User: The target is the protein YchN, and the binder is a nanobody.

Target sequence: MQKIVIVANGAAYGSESLFNSLRLAIALREQESELDLRLFLMSDAVTAGLRGQKPAEGYNIQQMLEILTAQNVPVKLCKTCTDGRGISALPLIDGVEIGTLVELAQWTLSADKLLTF

Starting nanobody, numbered sequentially along the chain: QVQLQESGGGLVQAGGSLTLSCAVSGLLMKYYNFGWFRQAPGKEREFVAAINSDGDSTYYTDSVKGRFTISRDNAKNTVFLQMNSLKPEDTAVYYCAAGLLNSSDLERFIRGFDYWGQGTQVTVSS

The two are predicted to dock like this:
């Protein structure tokens, strides 16, 4: 089973980096059901894990994350990044969890491919 | 893997009706917008109809408004196009498409369809 880790740093909305990472993740899951795909959000990307997103226009980042978690893709938000932004106690999208740098290191060491956005 | 498979095309006399179906697999259908497009010989593919993921918002090109109805059944993983009062100018290959982009601008909305079926032929004779 191939192991792929996607690390995303870009903020939801206003830039396309995180959006492109989620498009790729969804496409990978749709092409390969036996893929071990994991997503780790860092820096400004951690705000994409918050519940209650209601963009008036364009892609809905929460919806894209929900597609992934509904297909058993682990999604982790960097704890240091959420603490620094004061959002660690806020409600998260179902299936999204707070993760640690140690976990990302473990994912990185075991991955066959790691992609950074 | 994503598959959109159209069916229900065929030969029909002008004034007649057809129902096109699009069987959807490999997608969590409730999150996607769906559309029907068509391409006549020698012409570019054109937008026909779309339905948003919420199921409440539908859009139609002017030439089919009042004659065609798009609908979806998420439980059956199927999108439909009911075509009534068919005209020879409706003759085309009809394609089902899926995407995630929402927009009030039709041109932008149309560009947000990422997945496409192989098409089904509809021929309307006079």
């Amino acid at each position: 089973m191939q192991k792929i880790v996607i690390v995303a740093n870009g903020a939801a909305y206003g830039s396309e980096s995180l959006f492109n990472s989620l498009r790729l993740a969804i496409a990978l899951r749709e092409q390969e059901s036996e893929l071990d795909l994991r997503l780790f959000l860092m820096s400004d990307a951690v705000t994409a894990g918050l519940r209650g997103q209601k963009p008036a226009e364009g892609y809905n980042i929460q919806q894209m994350l929900e597609i992934l978690t509904a297909q058993n893709v682990p999604v982790k938000l960097c704890k240091t990044c959420t603490d620094g932004r004061g959002i660690s106690a806020l409600p998260l999208i179902d299936g999204v969890e707070i993760g640690t740098l140690v976990e990302l290191a473990q994912w990185t060491l075991s991955a066959d491919k790691l992609l950074t956005f | 893997q994503v598959q959109l498979q159209e069916s229900g095309g065929g030969l029909v006399q002008a004034g007649g009706s057809l129902t096109l179906s699009c069987a959807v697999s490999g997608l969590l259908m409730k999150y996607y917008n769906f559309g029907w497009f068509r391409q006549a010989p020698g012409k570019e593919r054109e937008f026909v109809a779309a339905i948003n993921s919420d199921g409440d918002s539908t859009y139609y090109t002017d030439s089919v408004k009042g004659r065609f109805t798009i609908s979806r059944d998420n439980a059956k993983n199927t999108v439909f196009l009911q075509m009534n009062s068919l005209k020879p100018e409706d003759t085309a290959v009809y394609y089902c498409a899926a995407g995630l982009l929402n927009s009030s601008d039709l041109e932008r909305f149309i560009r947000g369809f990422d997945y496409w079926g192989q098409g089904t032929q509809v021929t309307v004779s006079s």

Reply: Every structure and outcome here comes from computation, so the verdicts describe predicted interfaces and not measured affinities.

User: The first candidate changes the binder's CDR1, with Y to V at position 31 and Y to N at position 32. How does it fare?

Reply: The pair is predicted to be deleterious. In the starting design, both tyrosines rest on the target's helical I67, and Y31 also packs against Q63 and E66, with a backbone hydrogen bond to Q63. The candidate cannot be placed reliably on the target, perhaps because two smaller side chains cover too little of that helix. The starting design remains the current lead.

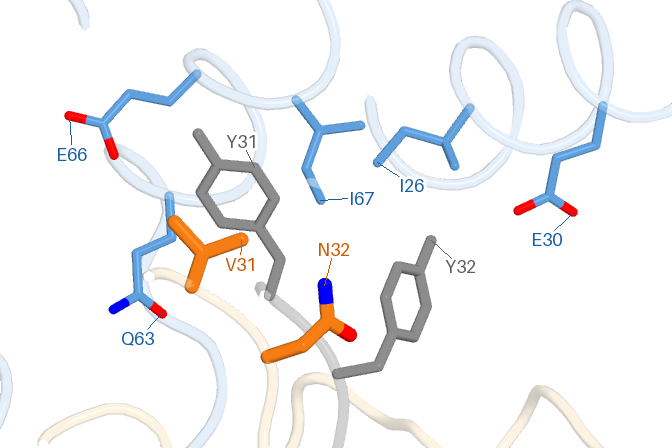
Y to V at 31 and Y to N at 32 near target E30, Q63, E66 and I67, with old side chains gray, new ones orange and target residues blue. Here and below, any dashes link polar atoms that lie close in one sampled model; the text goes by what most predictions agree on, which may be fewer bonds.

User: What about Y to F at position 32, with L to M at position 101 in CDR3?

Reply: That is predicted to be strongly deleterious. The binder's Y32 touches target I67, while its L101 lies against the loop residues G58 and Y59. Losing a hydroxyl and gaining a more flexible chain look like mild changes, yet no dependable binding arrangement emerges, and the contacts do not reveal why.

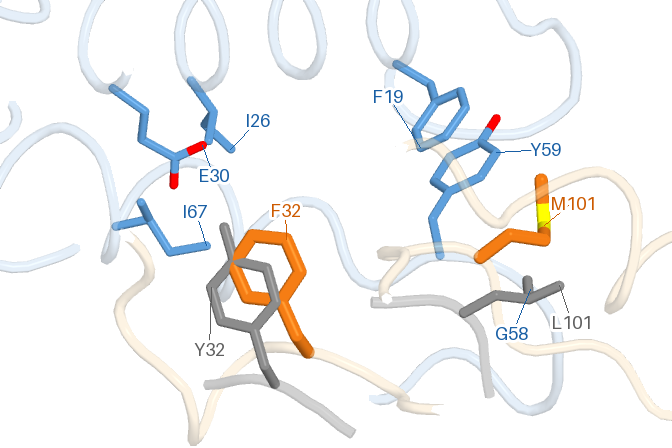
Y to F at 32 and L to M at 101, with target E30, G58, Y59 and I67.

User: And Y to F at position 31, with L to Y at position 101?

Reply: This combination is predicted to be beneficial and becomes the current lead. The binder's F31 keeps the tyrosine's contacts and also reaches target A70. Its Y101 still covers G58 and Y59, but adds packing and a hydrogen bond with E57, although binder S104 loses its backbone bond to that glutamate. Tyrosine plausibly suits this loop by offering both a flat ring and a hydrogen bond donor, but either substitution could account for the gain.

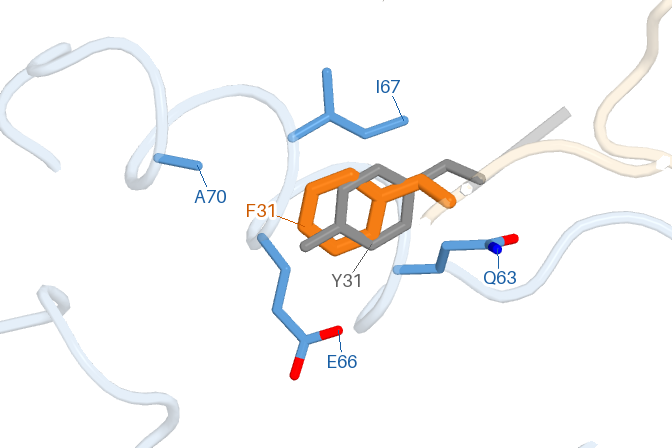
Y to F at 31, beside target Q63, E66, I67 and A70.

User: From there, what happens with Y to W at position 101 and D to N at position 114, both in CDR3?

Reply: The effect is predicted to be deleterious, so the current lead stays. Like tyrosine, W101 hydrogen bonds to target E57 and packs along E57, G58 and Y59. Binder residue 114 only grazes Y59, with or without its charge. These unchanged contacts leave the decline unexplained.

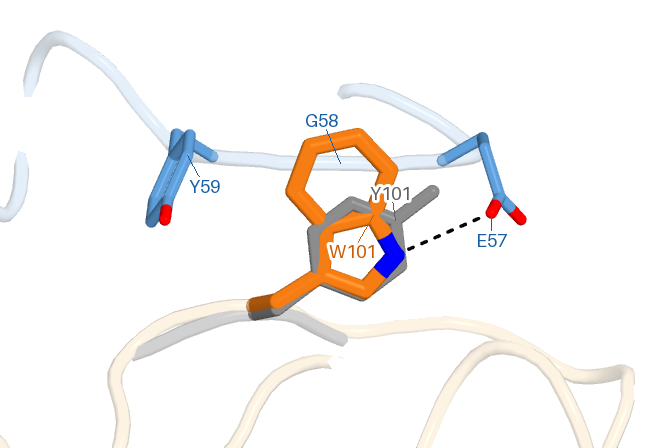
Y to W at 101, beside target E57, G58 and Y59.

User: Suppose F goes to M at position 31, and R to L at position 108 in CDR3.

Reply: Together they are predicted to be highly deleterious. The current lead has F31 against the target helix from Q63 to A70, and R108 in a salt bridge with target E57. Methionine has no ring and leucine has no charge, so two anchors may be weakened at once. The modelling settles on no clear placement.

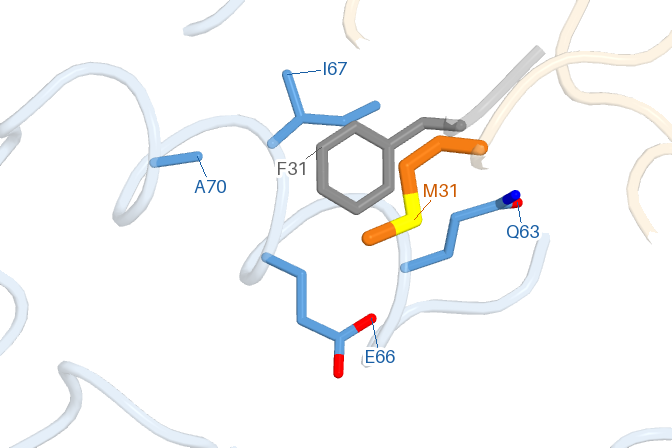
F to M at 31, with target Q63, E66, I67 and A70.

User: How about F back to Y at position 31, with N to G at position 102 in CDR3?

Reply: The candidate is predicted to be deleterious. Y31 keeps its contacts with target Q63, E66 and I67 but misses A70. G102 preserves the hydrogen bond to target G58, which runs between backbones and needs no side chain. The cost might come from reduced packing or from glycine loosening the loop.

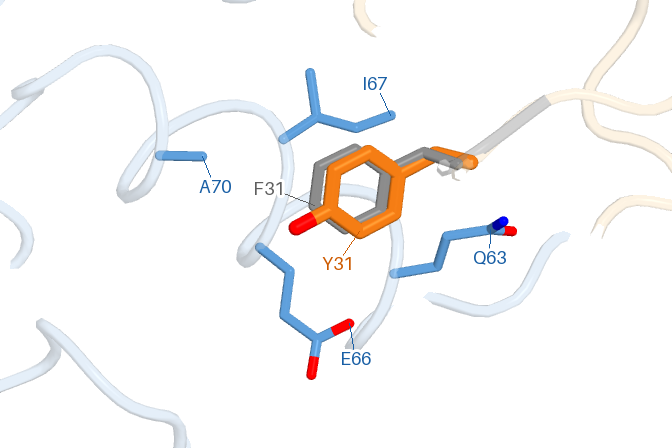
F to Y at 31, near target Q63, E66, I67 and A70.

User: What do S to W at position 53 in CDR2 and Y to K at position 115 in CDR3 do?

Reply: They are predicted to be beneficial, and both carry forward in the current lead. The binder's Y115 packs against the target's helical E30 and hydrogen bonds to it, whereas K115 forms a salt bridge there. Residue 53 merely brushes target Q63 as either serine or tryptophan. The new charge pair is the likelier explanation, though it is not tested alone.

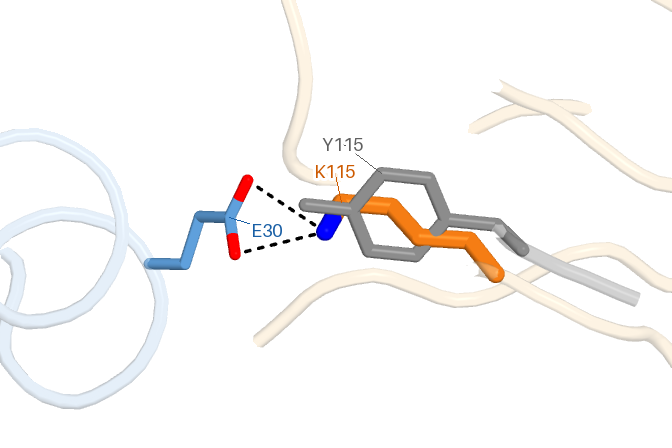
Y to K at 115, facing target E30.

User: Next is F to L at position 31, with Y to W at position 101.

Reply: This is predicted to be severely deleterious. The current lead sets F31 on target Q63, E66 and I67, and Y101 on the loop from E57 to Y59, but the candidate has no trustworthy modelled complex. Since tryptophan maintains the loop contacts in an earlier candidate, losing the ring at 31 is a reasonable suspect, though both changes may matter.

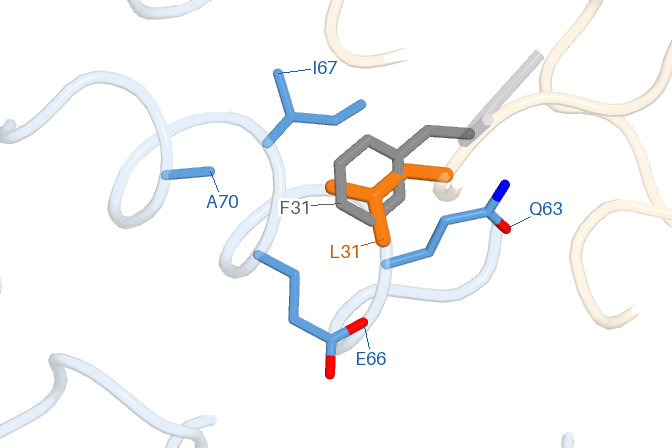
F to L at 31, beside target Q63, E66, I67 and A70.

User: And F to S at position 31, with Y to E at position 101?

Reply: Those substitutions are predicted to be strongly deleterious, leaving the binder's position uncertain. Serine offers little to replace F31's packing on the target helix. Glutamate puts a negative charge where Y101 hydrogen bonds to the target's negative E57, so repulsion may compound the loss of both rings.

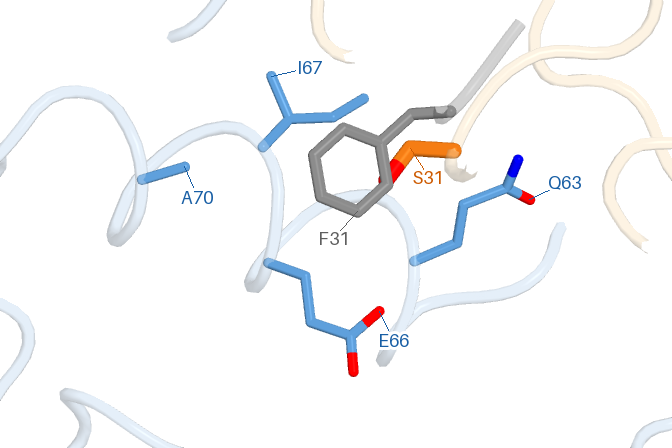
F to S at 31, with target Q63, E66, I67 and A70.

User: What about neighboring CDR3 substitutions, L to N at position 100 and Y to F at position 101?

Reply: They are predicted to be highly deleterious. The binder's L100 spans target Y59 and I67, linking loop and helix, while the polar N100 touches only Y59. F101 stays on G58 and Y59 but loses both the hydrogen bond and the packing with E57. Binder L28 also loses contact with target Q71. Weaker hydrophobic contact and the missing hydroxyl could each contribute.

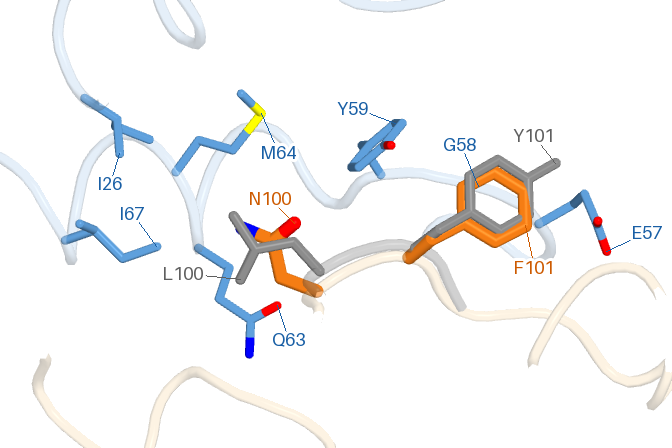
L to N at 100 and Y to F at 101, among target E57, G58, Y59, M64 and I67.

User: How does L to Y at position 28 in CDR1 fare, with F to L at position 109 in CDR3?

Reply: The pair is predicted to be beneficial, making this the current lead. L28 touches target A70 and Q71, whereas Y28 lies on I67 and A70, a nonpolar patch that should suit a ring. Residue 109 has no lasting target contact in either form, although it could act indirectly. Elsewhere, binder N102 gains a hydrogen bond to target Q63, while F31 loses its backbone bond to Q63 and Y32 comes off I67. The gain may therefore reflect a wider resettling of the loops.

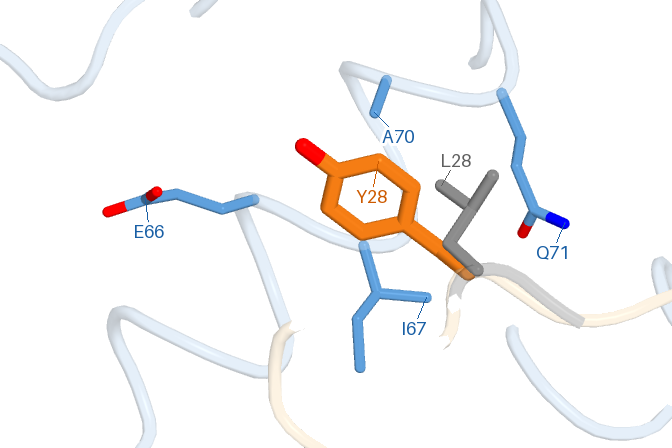
L to Y at 28, beside target E66, I67, A70 and Q71.

User: Then Y to F at position 28, with S to L at position 103 in CDR3?

Reply: That candidate is predicted to be severely deleterious and yields no convincing complex. Phenylalanine could in principle cover target I67 and A70 as Y28 does. Leucine, however, cannot reproduce the hydrogen bond from S103 to target E57, and it brings nonpolar bulk near a charge. That makes position 103 a plausible but unproven cause.

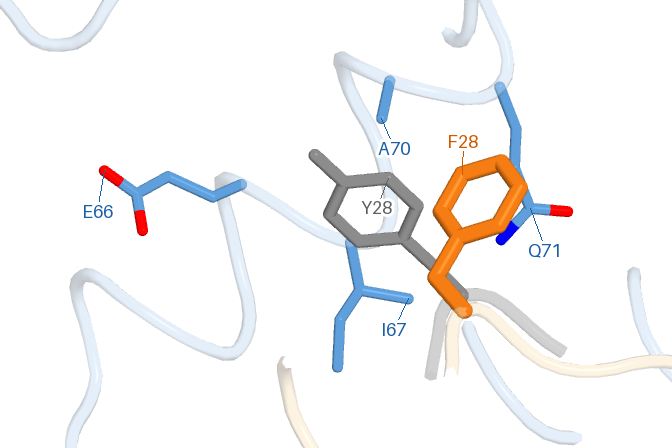
Y to F at 28, with target E66, I67, A70 and Q71.

User: What follows from L to V at position 100 and Y to W at position 101?

Reply: The result is predicted to be strongly deleterious, with no reliable docking arrangement. Valine may be too short to span target Y59 and I67 as L100 does, while tryptophan adds bulk where Y101 meets the E57 loop. Their separate effects cannot be told apart.

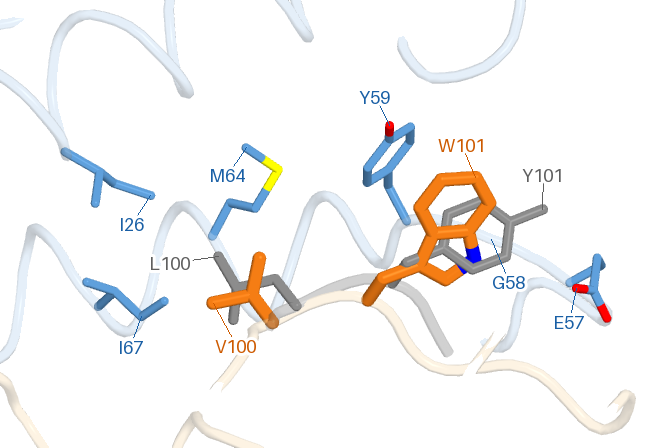
L to V at 100 and Y to W at 101, near target E57, G58, Y59 and I67.

User: Consider L to S at position 27 in CDR1, with L to M at position 100.

Reply: These are predicted to be highly deleterious. M100 retains leucine's contacts with target Y59 and I67, and S27 gives up only a faint touch on Q71. More changes around target E30: binder V2 stops packing on it, Y32 loses a hydrogen bond to it, and Q1 trades its bond to E30's backbone for different contacts with that residue. L27 may help hold this edge of the binder in shape, though methionine could also be responsible.

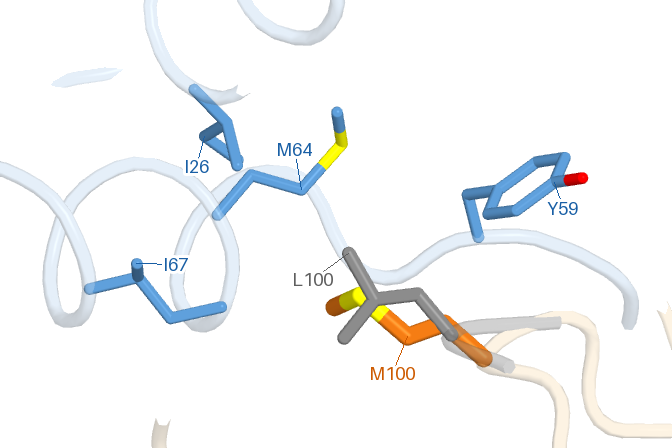
L to M at 100, among target I26, Y59, M64 and I67.

User: And L to N at position 100, with R to I at position 108?

Reply: This pairing is predicted to be severely deleterious, and the binder's placement becomes unclear. Asparagine is probably a poor substitute for L100 against target Y59 and I67, and isoleucine cannot form R108's salt bridge with target E57.

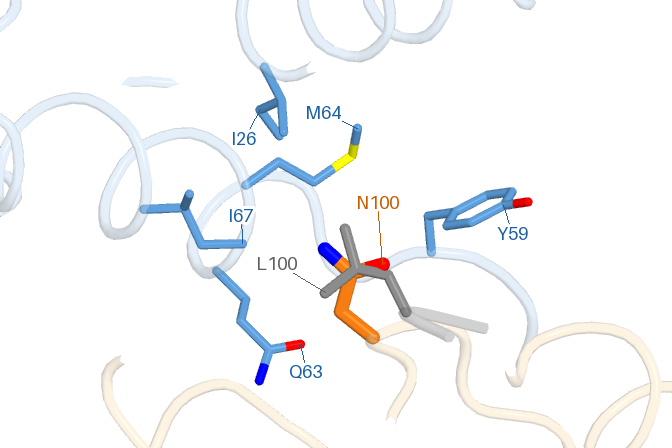
L to N at 100, with target I26, Y59, Q63, M64 and I67.

User: What about Y to Q at position 28 and R to Y at position 108?

Reply: The combination is predicted to be strongly deleterious. Q28 hydrogen bonds to the backbone of target I67, replacing the ring's packing on I67 and A70. Y108 makes only glancing contact with target E57, where arginine forms a salt bridge. One new hydrogen bond apparently cannot offset both losses.

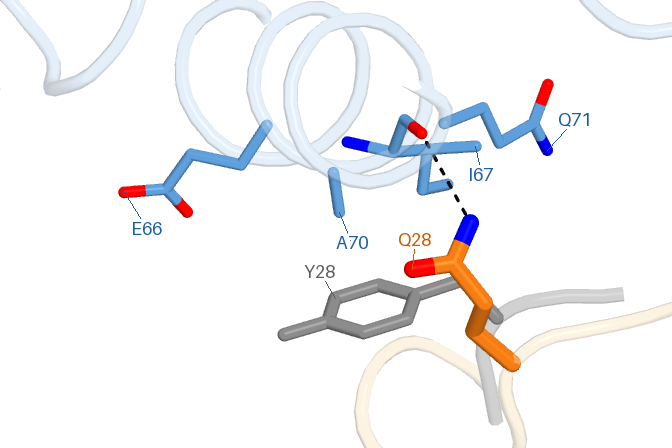
Y to Q at 28, near target E66, I67, A70 and Q71.

User: How do Y to R at position 28 and N to S at position 102 turn out?

Reply: They are predicted to be highly deleterious, with no well-defined complex. Arginine brings a charge to the nonpolar patch of target I67 and A70 that Y28 covers. Serine could keep N102's backbone bond to target G58, but may be too short to hydrogen bond to Q63.

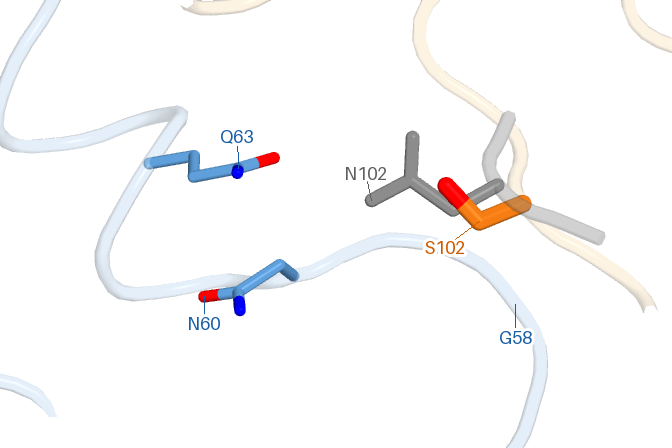
N to S at 102, beside target G58, N60 and Q63.

User: And Y to F at position 101, with K to G at position 115?

Reply: This candidate is predicted to be strongly deleterious. F101 still packs along target E57, G58 and Y59 but cannot hydrogen bond to E57. G115 loses the salt bridge to target E30 and keeps no stable contact, and binder N102's bond to Q63 disappears too. With the ring's packing intact, the lost polar interactions are the likely cause.

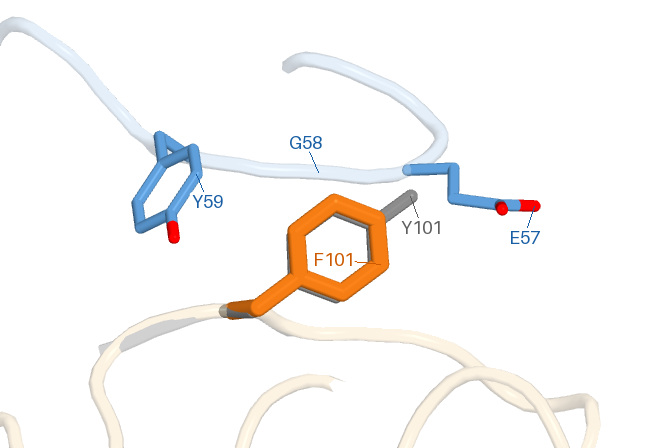
Y to F at 101, with target E57, G58 and Y59.

User: Which design is best overall, and what does this target want from a binder?

Reply: The best is the current lead, which carries Y28, F31, W53, Y101, L109 and K115. It is predicted to be far better than the start, with a confidently modelled interface.

Its sequence is: QVQLQESGGGLVQAGGSLTLSCAVSGLYMKFYNFGWFRQAPGKEREFVAAINWDGDSTYYTDSVKGRFTISRDNAKNTVFLQMNSLKPEDTAVYYCAAGLYNSSDLERLIRGFDKWGQGTQVTVSS

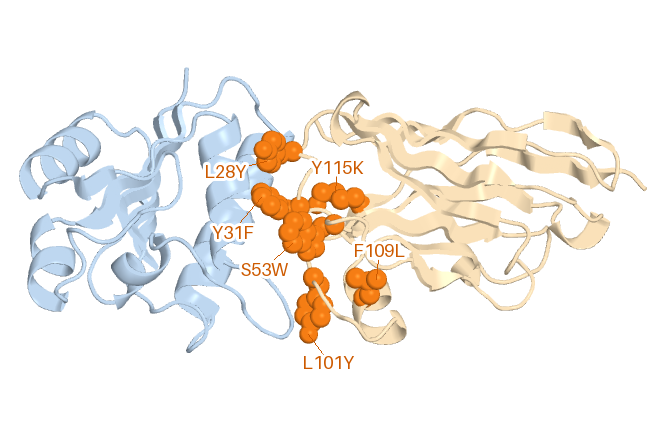
The final complex, with the target pale blue, the binder pale orange and side chains that differ from the start as orange spheres.

Because substitutions come in pairs, preferences at single positions are inferences. On the target helix around I67, the predictions favor aromatic rings at binder positions 28 and 31, with L100 bridging to target Y59. At the target loop, they favor hydrogen bond donors and positive charge: binder Y101, S103 and R108 all engage E57, while N102 bonds to G58 and Q63. Target E30 is met by binder K115, supported by Q1, V2 and Y32.

The predictions argue against losing the ring at 31, placing short or polar side chains at 100, putting polar chains in place of the ring at 28, and bringing negative charge near E57. They favor keeping the hydroxyls and positive charges that face the two glutamates.